# Side-chain changes in a minibinder against a YhgA-like protein

The target is a putative transposase, a YhgA-like domain-containing protein from Gammaproteobacteria.

Target sequence: MAFRMMRYSIAAMQKHLDAGYKELPLVIPMLFYHGCRSPYPYSLCWLDEFAEPAIARKIYSSAFPLVDITVVPDDEIMQHRKMALLELIQKHIRQRDLLGLVDQIVSLLVTGNTNDRQLKALFNYVLQTGDARRFRAFIGEITERAPQEKEKLMTIADRLREEGAMQGKHEEALRIAQEMLEKGFDHEVILTLTRLSPDDLIAQSH

Starting minibinder: MRFRIDITKEDDYATVEVTNLDTGDSRSVTAPPFIPDPEEFDSPLFLFVVEVADDNGRPVVFVIVANGDVTYDVRLD

Predicted complex (target, then binder):
Amino acid sequence: MAFRMMRYSIAAMQKHLDAGYKELPLVIPMLFYHGCRSPYPYSLCWLDEFAEPAIARKIYSSAFPLVDITVVPDDEIMQHRKMALLELIQKHIRQRDLLGLVDQIVSLLVTGNTNDRQLKALFNYVLQTGDARRFRAFIGEITERAPQEKEKLMTIADRLREEGAMQGKHEEALRIAQEMLEKGFDHEVILTLTRLSPDDLIAQSH
Amino acid sequence: MRFRIDITKEDDYATVEVTNLDTGDSRSVTAPPFIPDPEEFDSPLFLFVVEVADDNGRPVVFVIVANGDVTYDVRLD
């Protein structure tokens, strides 16, 4: 019963929020017991239903712990060594400011504290949120400034391009076609160089 | 703040009325029976979820389980 009463109370709170209220309602659980066993033989507190009630009380009566990456300064993140690249990407993922981070990314690569999973996450982010021109500029600048990492970076980049090549290939072709249209290139030349269909180019020109 | 809980049991349903004794605001809800765990209870129960306004107009929700007639006054201070 005790946990059932908690479940009902939370459901009532959720229903209230779903109706558009911004604050949780005060929910008062009450049991009116007219059973044959006297006194009432079961728990009145759902926290007593845990195998270790003392621990449950500490967990559920306290604020949950928070690890907040969004307030960690970038220079402090850079000192986290093996995790720094992933933390830096996670902090900036919504800001789309990847070219502003090149110096920091190069510093992490040169120190040798990055792994292949982190590099794949970085390149997947760049491929999904940036255009291909910015990706090429980003890779070019990093390989120029960290030449010992060039072969590793190009290998990971090639694998990611192979995995997403058909997905990203069409988008790059559309972007190139748009630039060629703006510069006044003939449509036949654009179709030949980009391998787009005529329908794709018509959609791009409107 | 003071509330009166009045439960009237019938054969196939029960009705609760929750009244704010300070303001006179009152809400009534009817519920069908349910059987939770038959090893814990030997008769059907009734579940009520009733929202009433407190003395300041803020919502208070009562989650009430009962299996019989009740008149009971609650203070929330």

Every structure here is computed, and each effect on binding is a judgment drawn from the predicted interface rather than a measurement.

## Mutant 1

Changing the binder's Pro59 to Ala, Phe62 to Tyr and Ile64 to Val leaves predicted binding unchanged. All three sit in strand 5, which pairs with the target's backbone from Leu26 to Phe32. Tyr62 still covers target Ile28 and Met30, and Val64 still meets target Phe32, while Ala59 only grazes target His16. The starting design remains the parent sequence.

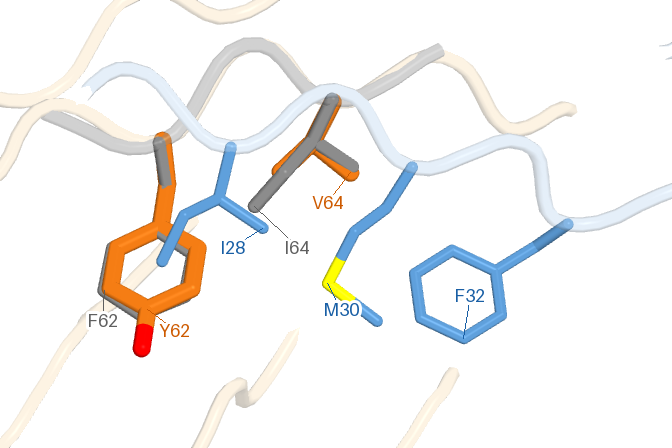
Phe62 to Tyr and Ile64 to Val by target Ile28, Met30 and Phe32, with old side chains gray, new ones orange and target residues blue. The close-ups each come from a single predicted structure, whose polar contacts are dashed; the discussion ignores those that don't recur across predictions.

## Mutant 2

Phe41 to His, Ile64 to Pro and Ala66 to Leu together rank far worse. The loop residue Phe41 lay against target Met1, Tyr33 and Tyr40, and the more polar His holds none of them. Pro64 and Leu66 both reach target Phe32, but a proline probably strains the pairing strand.

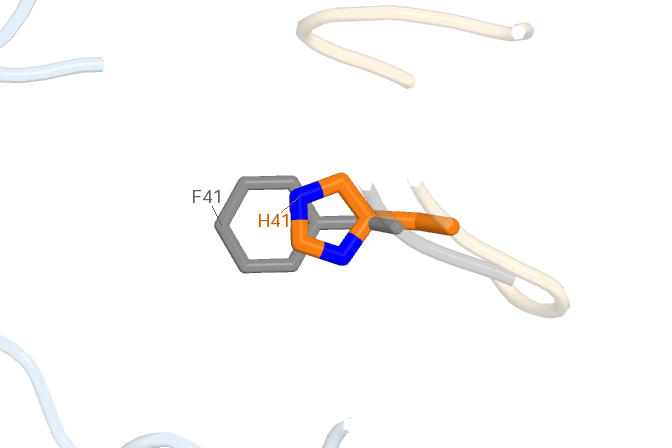
Phe41 to His, with the old binder overlaid on the new pose and no target residue near enough to draw.

## Mutant 3

With Phe34 to His, Glu40 to Ala and Glu51 to Ala, predicted affinity decreases sharply. The binder cannot be placed reliably, so only the old contacts offer clues. Phe34 skimmed target Arg4 and Tyr8, Glu40 leaned on target Tyr42, and Glu51 hydrogen-bonded to target His16. Which change matters is unclear.

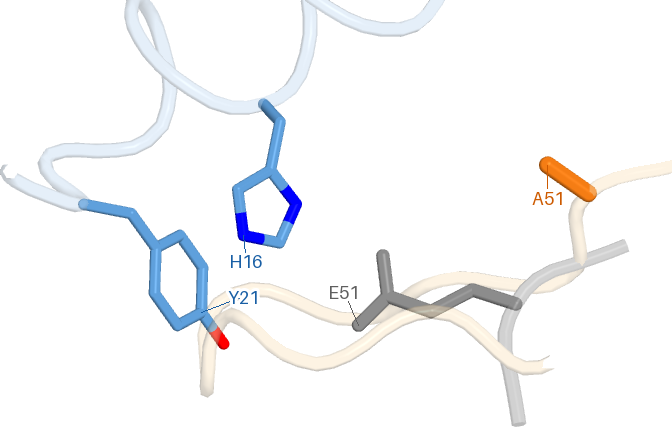
Glu51 to Ala, overlaid on the earlier pose, near target His16 and Tyr21.

## Mutant 4

Ile7 to Arg, Glu51 to Asp, Ile64 to Val and Asn67 to Gln are predicted to be harmless as a set, and the parent sequence stays. Arg7 leaves target Phe32, though Val64 holds it, and the shorter Asp51 lets go of target His16. Gln67 hydrogen-bonds to the target backbone at Phe32, His34 and Gly35, which may compensate. The Glu51 hydrogen bond looks dispensable here.

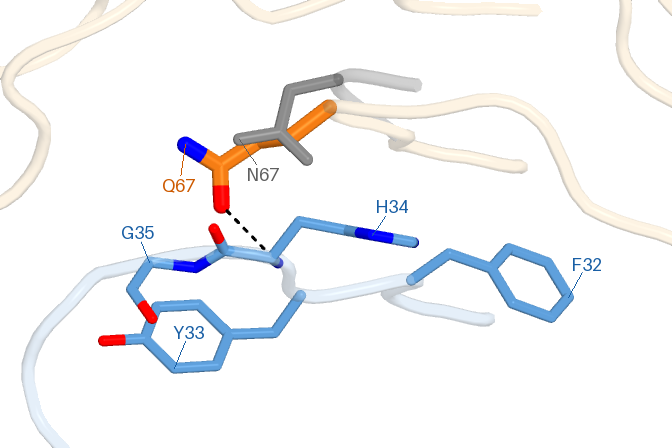
Asn67 to Gln alongside target Phe32, Tyr33, His34 and Gly35.

## Mutant 5

The combination of Asp42 to Leu, Val65 to Tyr and Tyr72 to Met is computed to be highly unfavorable. No dependable complex emerges. Asp42 was marginal, whereas Tyr72 covered target Met30 and Phe32, and Val65 fitted against target Met5 and Leu31 within the strand pairing. I suspect Tyr is too large for that spot, though it is not tested alone.

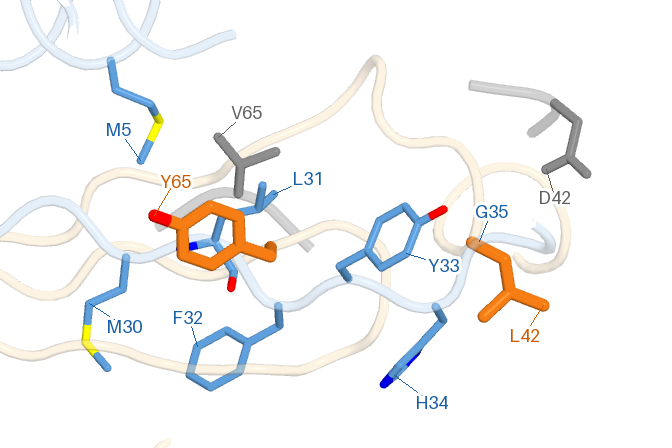
Val65 to Tyr and Asp42 to Leu, overlaid on the earlier pose, with target Met5 and Met30 through Gly35.

## Mutant 6

Replacing Phe34 with Trp, Leu45 with Thr and Ala66 with Pro reduces predicted binding. The larger Trp34 reaches target Met1 and Tyr8, but Thr45 loses a faint contact with that methionine and Pro66 draws back from target Phe32. Binder Asn67 also loses its hydrogen bond to the target His34 backbone. Proline may be distorting the end of strand 5.

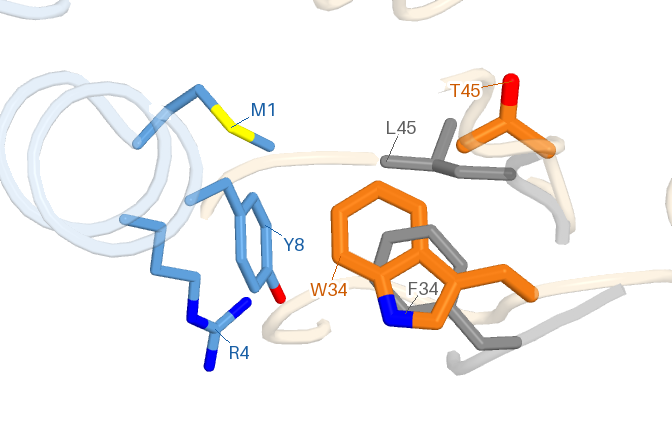
Phe34 to Trp and Leu45 to Thr near target Met1, Arg4 and Tyr8.

## Mutant 7

Ile35 to Leu, Val61 to Tyr, Ala66 to Ser and Val74 to Tyr rank better, and this mutant becomes the parent sequence. Tyr61 keeps the valine's backbone pairing and its contacts with target Pro25 and Val27, and it also lies against and hydrogen-bonds to target His16. Tyr74, in strand 6, adds target Ile28 to its contact with Met30. Leu35 makes no lasting contact, and Ser66 stays on target Phe32. The tyrosines, with their longer reach, are the likeliest contributors.

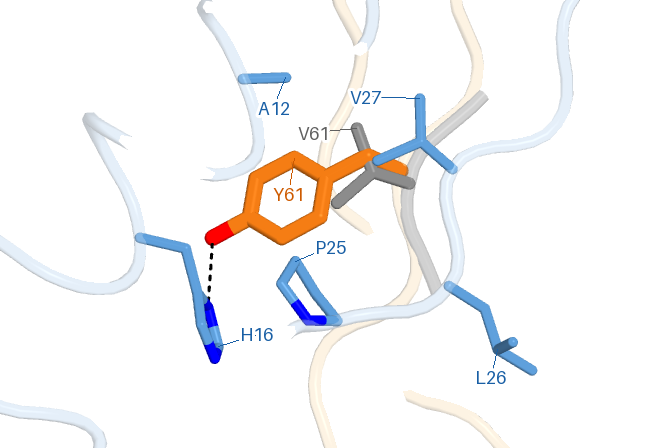
Val61 to Tyr among target Ala12, His16, Pro25, Leu26 and Val27.

## Mutant 8

After Ile5 to Gly, Phe34 to Met and Leu47 to Lys, predicted affinity holds level, and the replacements are not kept. Gly5 gives up target Met30 and Phe32, but binder Tyr72 regains Met30. Met34 remains peripheral. Lys47 rests on target Tyr8 as Leu did, presumably through its aliphatic stem.

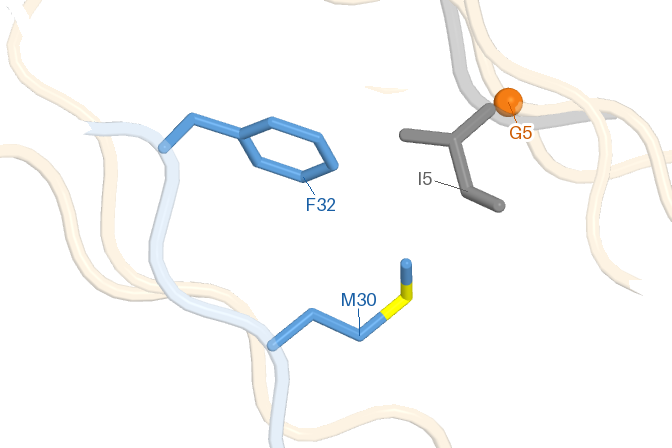
Ile5 to Gly opposite target Met30 and Phe32.

## Mutant 9

Glu39 to Pro, Glu40 to Val and Tyr61 to Asn are collectively predicted to be harmful. Pro39 loses a backbone hydrogen bond to target Tyr42, although Val40 still touches that ring. Asn61 keeps the strand pairing and target Val27 but misses His16 and Pro25, suggesting that a short polar group cannot stand in for tyrosine.

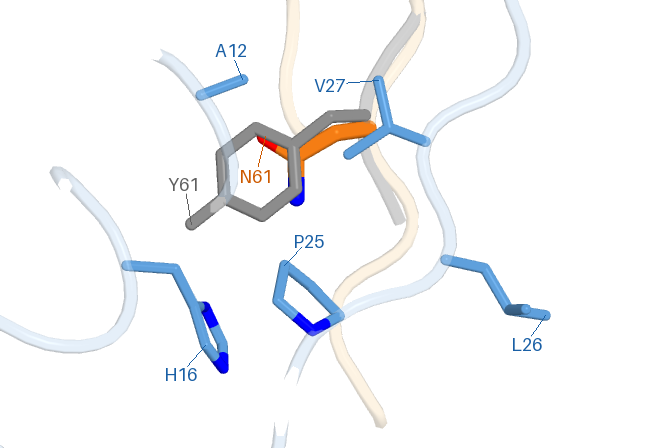
Tyr61 to Asn with target Ala12, His16, Pro25, Leu26 and Val27.

## Mutant 10

A mutant carrying Ile5 to Arg, Glu39 to Leu and Tyr61 to Leu ranks much worse. The binder shifts on the target. Leu61 contacts target Ala12, Pro25 and Val27 but has no hydroxyl to offer His16. Arg5 largely leaves the target's Met30 and Phe32, and Leu39 loses the bond to target Tyr42, so the cost may be shared.

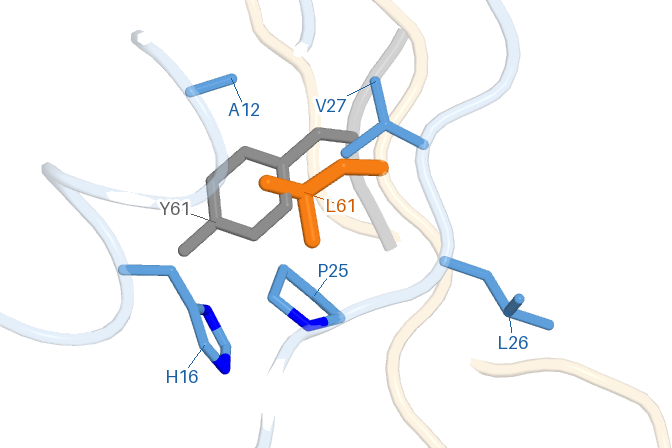
Tyr61 to Leu beside target Ala12, His16, Pro25, Leu26 and Val27.

## Mutant 11

Taking Glu40 to Asn, Phe62 to Arg, Val65 to Gln and Ser66 to Ala greatly reduces predicted binding. The binder's position becomes uncertain. Phe62 covered target Ile28 and Met30, and Val65 met target Met5 and Leu31. Charged or polar groups on these nonpolar surfaces are a plausible cause, since burying them means stripping away water.

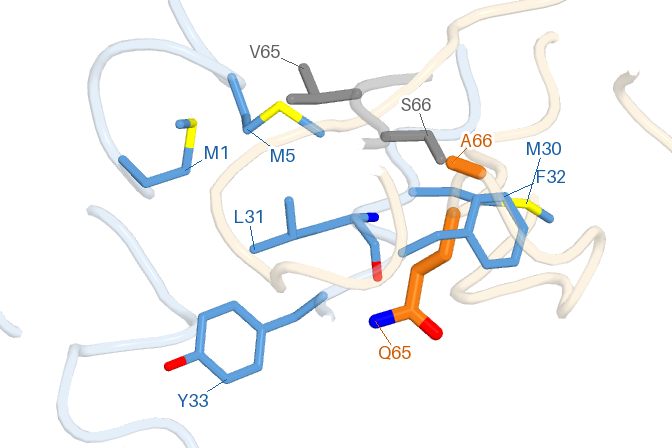
Val65 to Gln and Ser66 to Ala, overlaid on the earlier pose, with target Met1, Met5 and Met30 through Tyr33.

## Mutant 12

Phe62 to Ile, Tyr72 to Phe and Tyr74 to Trp rank about level with the parent sequence, which is retained. Ile62 keeps target Met30 but loses Ile28, while Trp74 covers both. Phe72 meets target Phe32 without needing a hydroxyl. This face seems to accept various hydrophobic shapes.

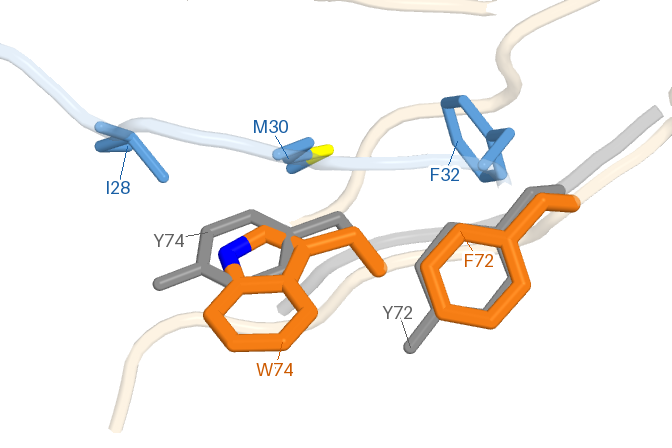
Tyr74 to Trp and Tyr72 to Phe over target Ile28, Met30 and Phe32.

## Mutant 13

Asp11 to Glu, Asp55 to Asn, Val60 to Ile and Ser66 to Ala are computed to be neutral and are not carried forward. The first two lie in loops that do not engage the target. Ile60 firms up a contact with target Leu26, and Ala66 meets target Phe32 as Ser did, so the serine hydroxyl appears unimportant.

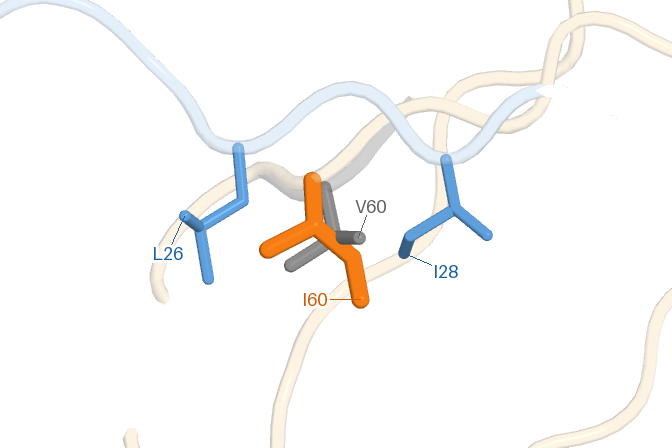
Val60 to Ile next to target Leu26 and Ile28.

## Mutant 14

With Phe41 to Met, Arg58 to Met and Phe62 to Tyr, predicted binding is unchanged, as is the parent sequence. Met41 keeps target Tyr33 but loses Met1 and Tyr40. Met58 picks up target Tyr21, perhaps offsetting that loss, and Tyr62 preserves the contacts with target Ile28 and Met30.

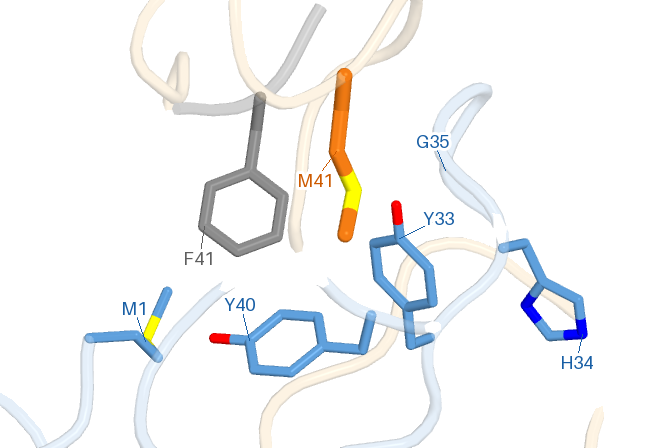
Phe41 to Met near target Met1, Tyr33, His34, Gly35 and Tyr40.

## Mutant 15

Glu40 to Asp, Asp42 to Asn, Val49 to Phe and Leu76 to Phe are predicted to be harmless, and the parent sequence stands. Asp40 forms a salt bridge with target Arg37 and a hydrogen bond to target Tyr42, while Asn42 makes no contact. Phe49 reaches target Tyr8, and Phe76 trades target Ile28 for Leu26. The new contacts do not explain why the ranking stays level.

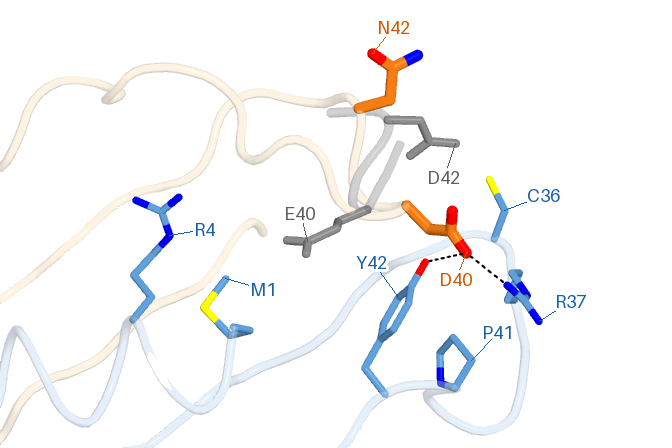
Glu40 to Asp and Asp42 to Asn with target Met1, Arg4, Cys36, Arg37, Pro41 and Tyr42.

## Mutant 16

On changing Phe41 to Leu, Tyr61 to Arg and Phe62 to Met, predicted affinity decreases steeply. Met62 keeps its partners and Leu41 loses only target Tyr40. Arg61 stays backbone-paired and touches target Ala12, but abandons His16, Pro25 and Val27. That makes position 61 the leading suspect.

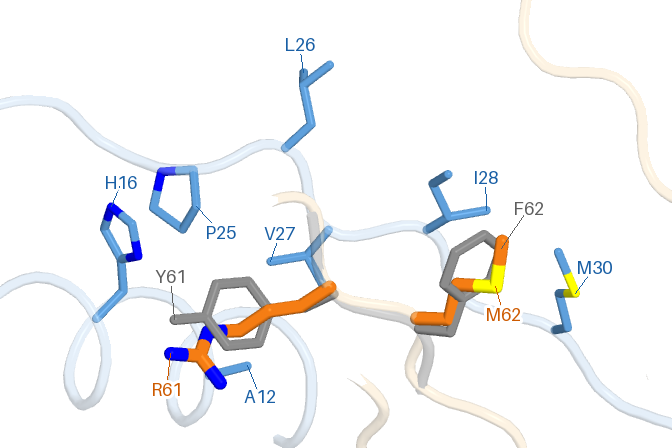
Tyr61 to Arg and Phe62 to Met with target Ala12, His16, Pro25 through Ile28, and Met30.

## Mutant 17

Pro32 to Thr, Pro33 to Asn and Asp69 to Ser improve predicted binding, and all three are kept. None of these binder positions held a lasting contact before, and now only Ser69 brushes target His34. The contacts do not account for the gain; removing two prolines might let the end of strand 3 and its loop relax.

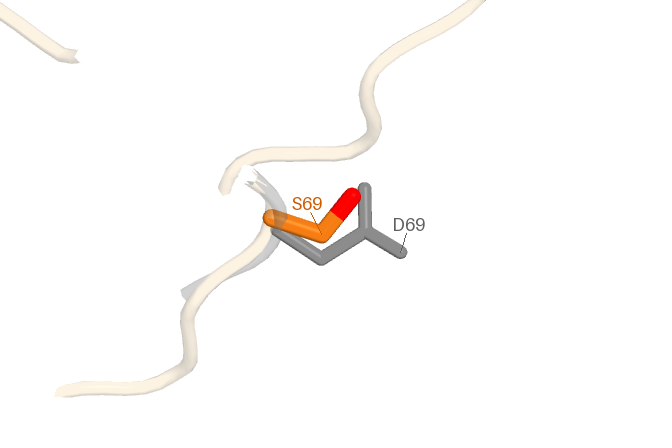
Asp69 to Ser, with no target residue near enough to draw.

## What the predictions favor

The best design is mutant 17, which includes the replacements of mutant 7. It ranks far better than the start and has a confidently predicted interface.

Final sequence: MRFRIDITKEDDYATVEVTNLDTGDSRSVTATNFLPDPEEFDSPLFLFVVEVADDNGRPVYFVIVSNGSVTYDYRLD

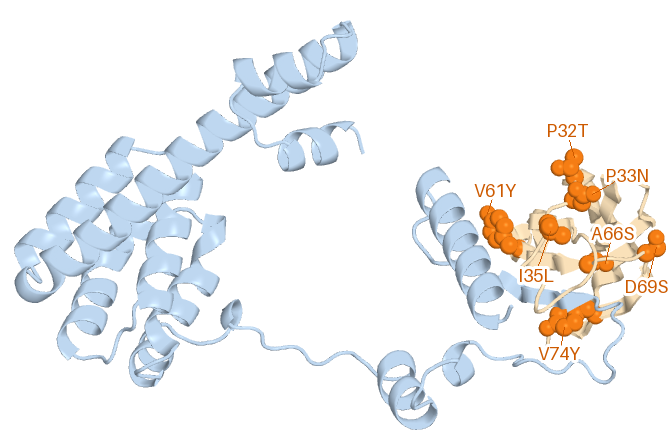
The final complex, with the target pale blue, the binder pale orange and side chains that differ from the start as orange spheres.

The predictions favor a binder that extends the target's sheet, with binder residues 61, 63 and 65 hydrogen-bonded to the backbone of target Leu26, Ile28, Met30 and Phe32. On one face, they favor Tyr61 reaching target His16, and compact hydrophobic groups at 63 and 65 against target Tyr8, Val27, Met5 and Leu31. On the other, hydrophobic or aromatic side chains at 62, 64, 72 and 74 cover target Ile28, Met30 and Phe32, with a small residue at 66. At the edge, Phe or Met at 41 suits target Tyr33, and Asn or Gln at 67 can bond to the target His34 backbone.

The replacements to avoid are proline at 64 or 66, Tyr or Gln at 65, Arg at 62, and Asn, Leu or Arg at 61. Each appears only alongside other changes, so these cautions are inferences.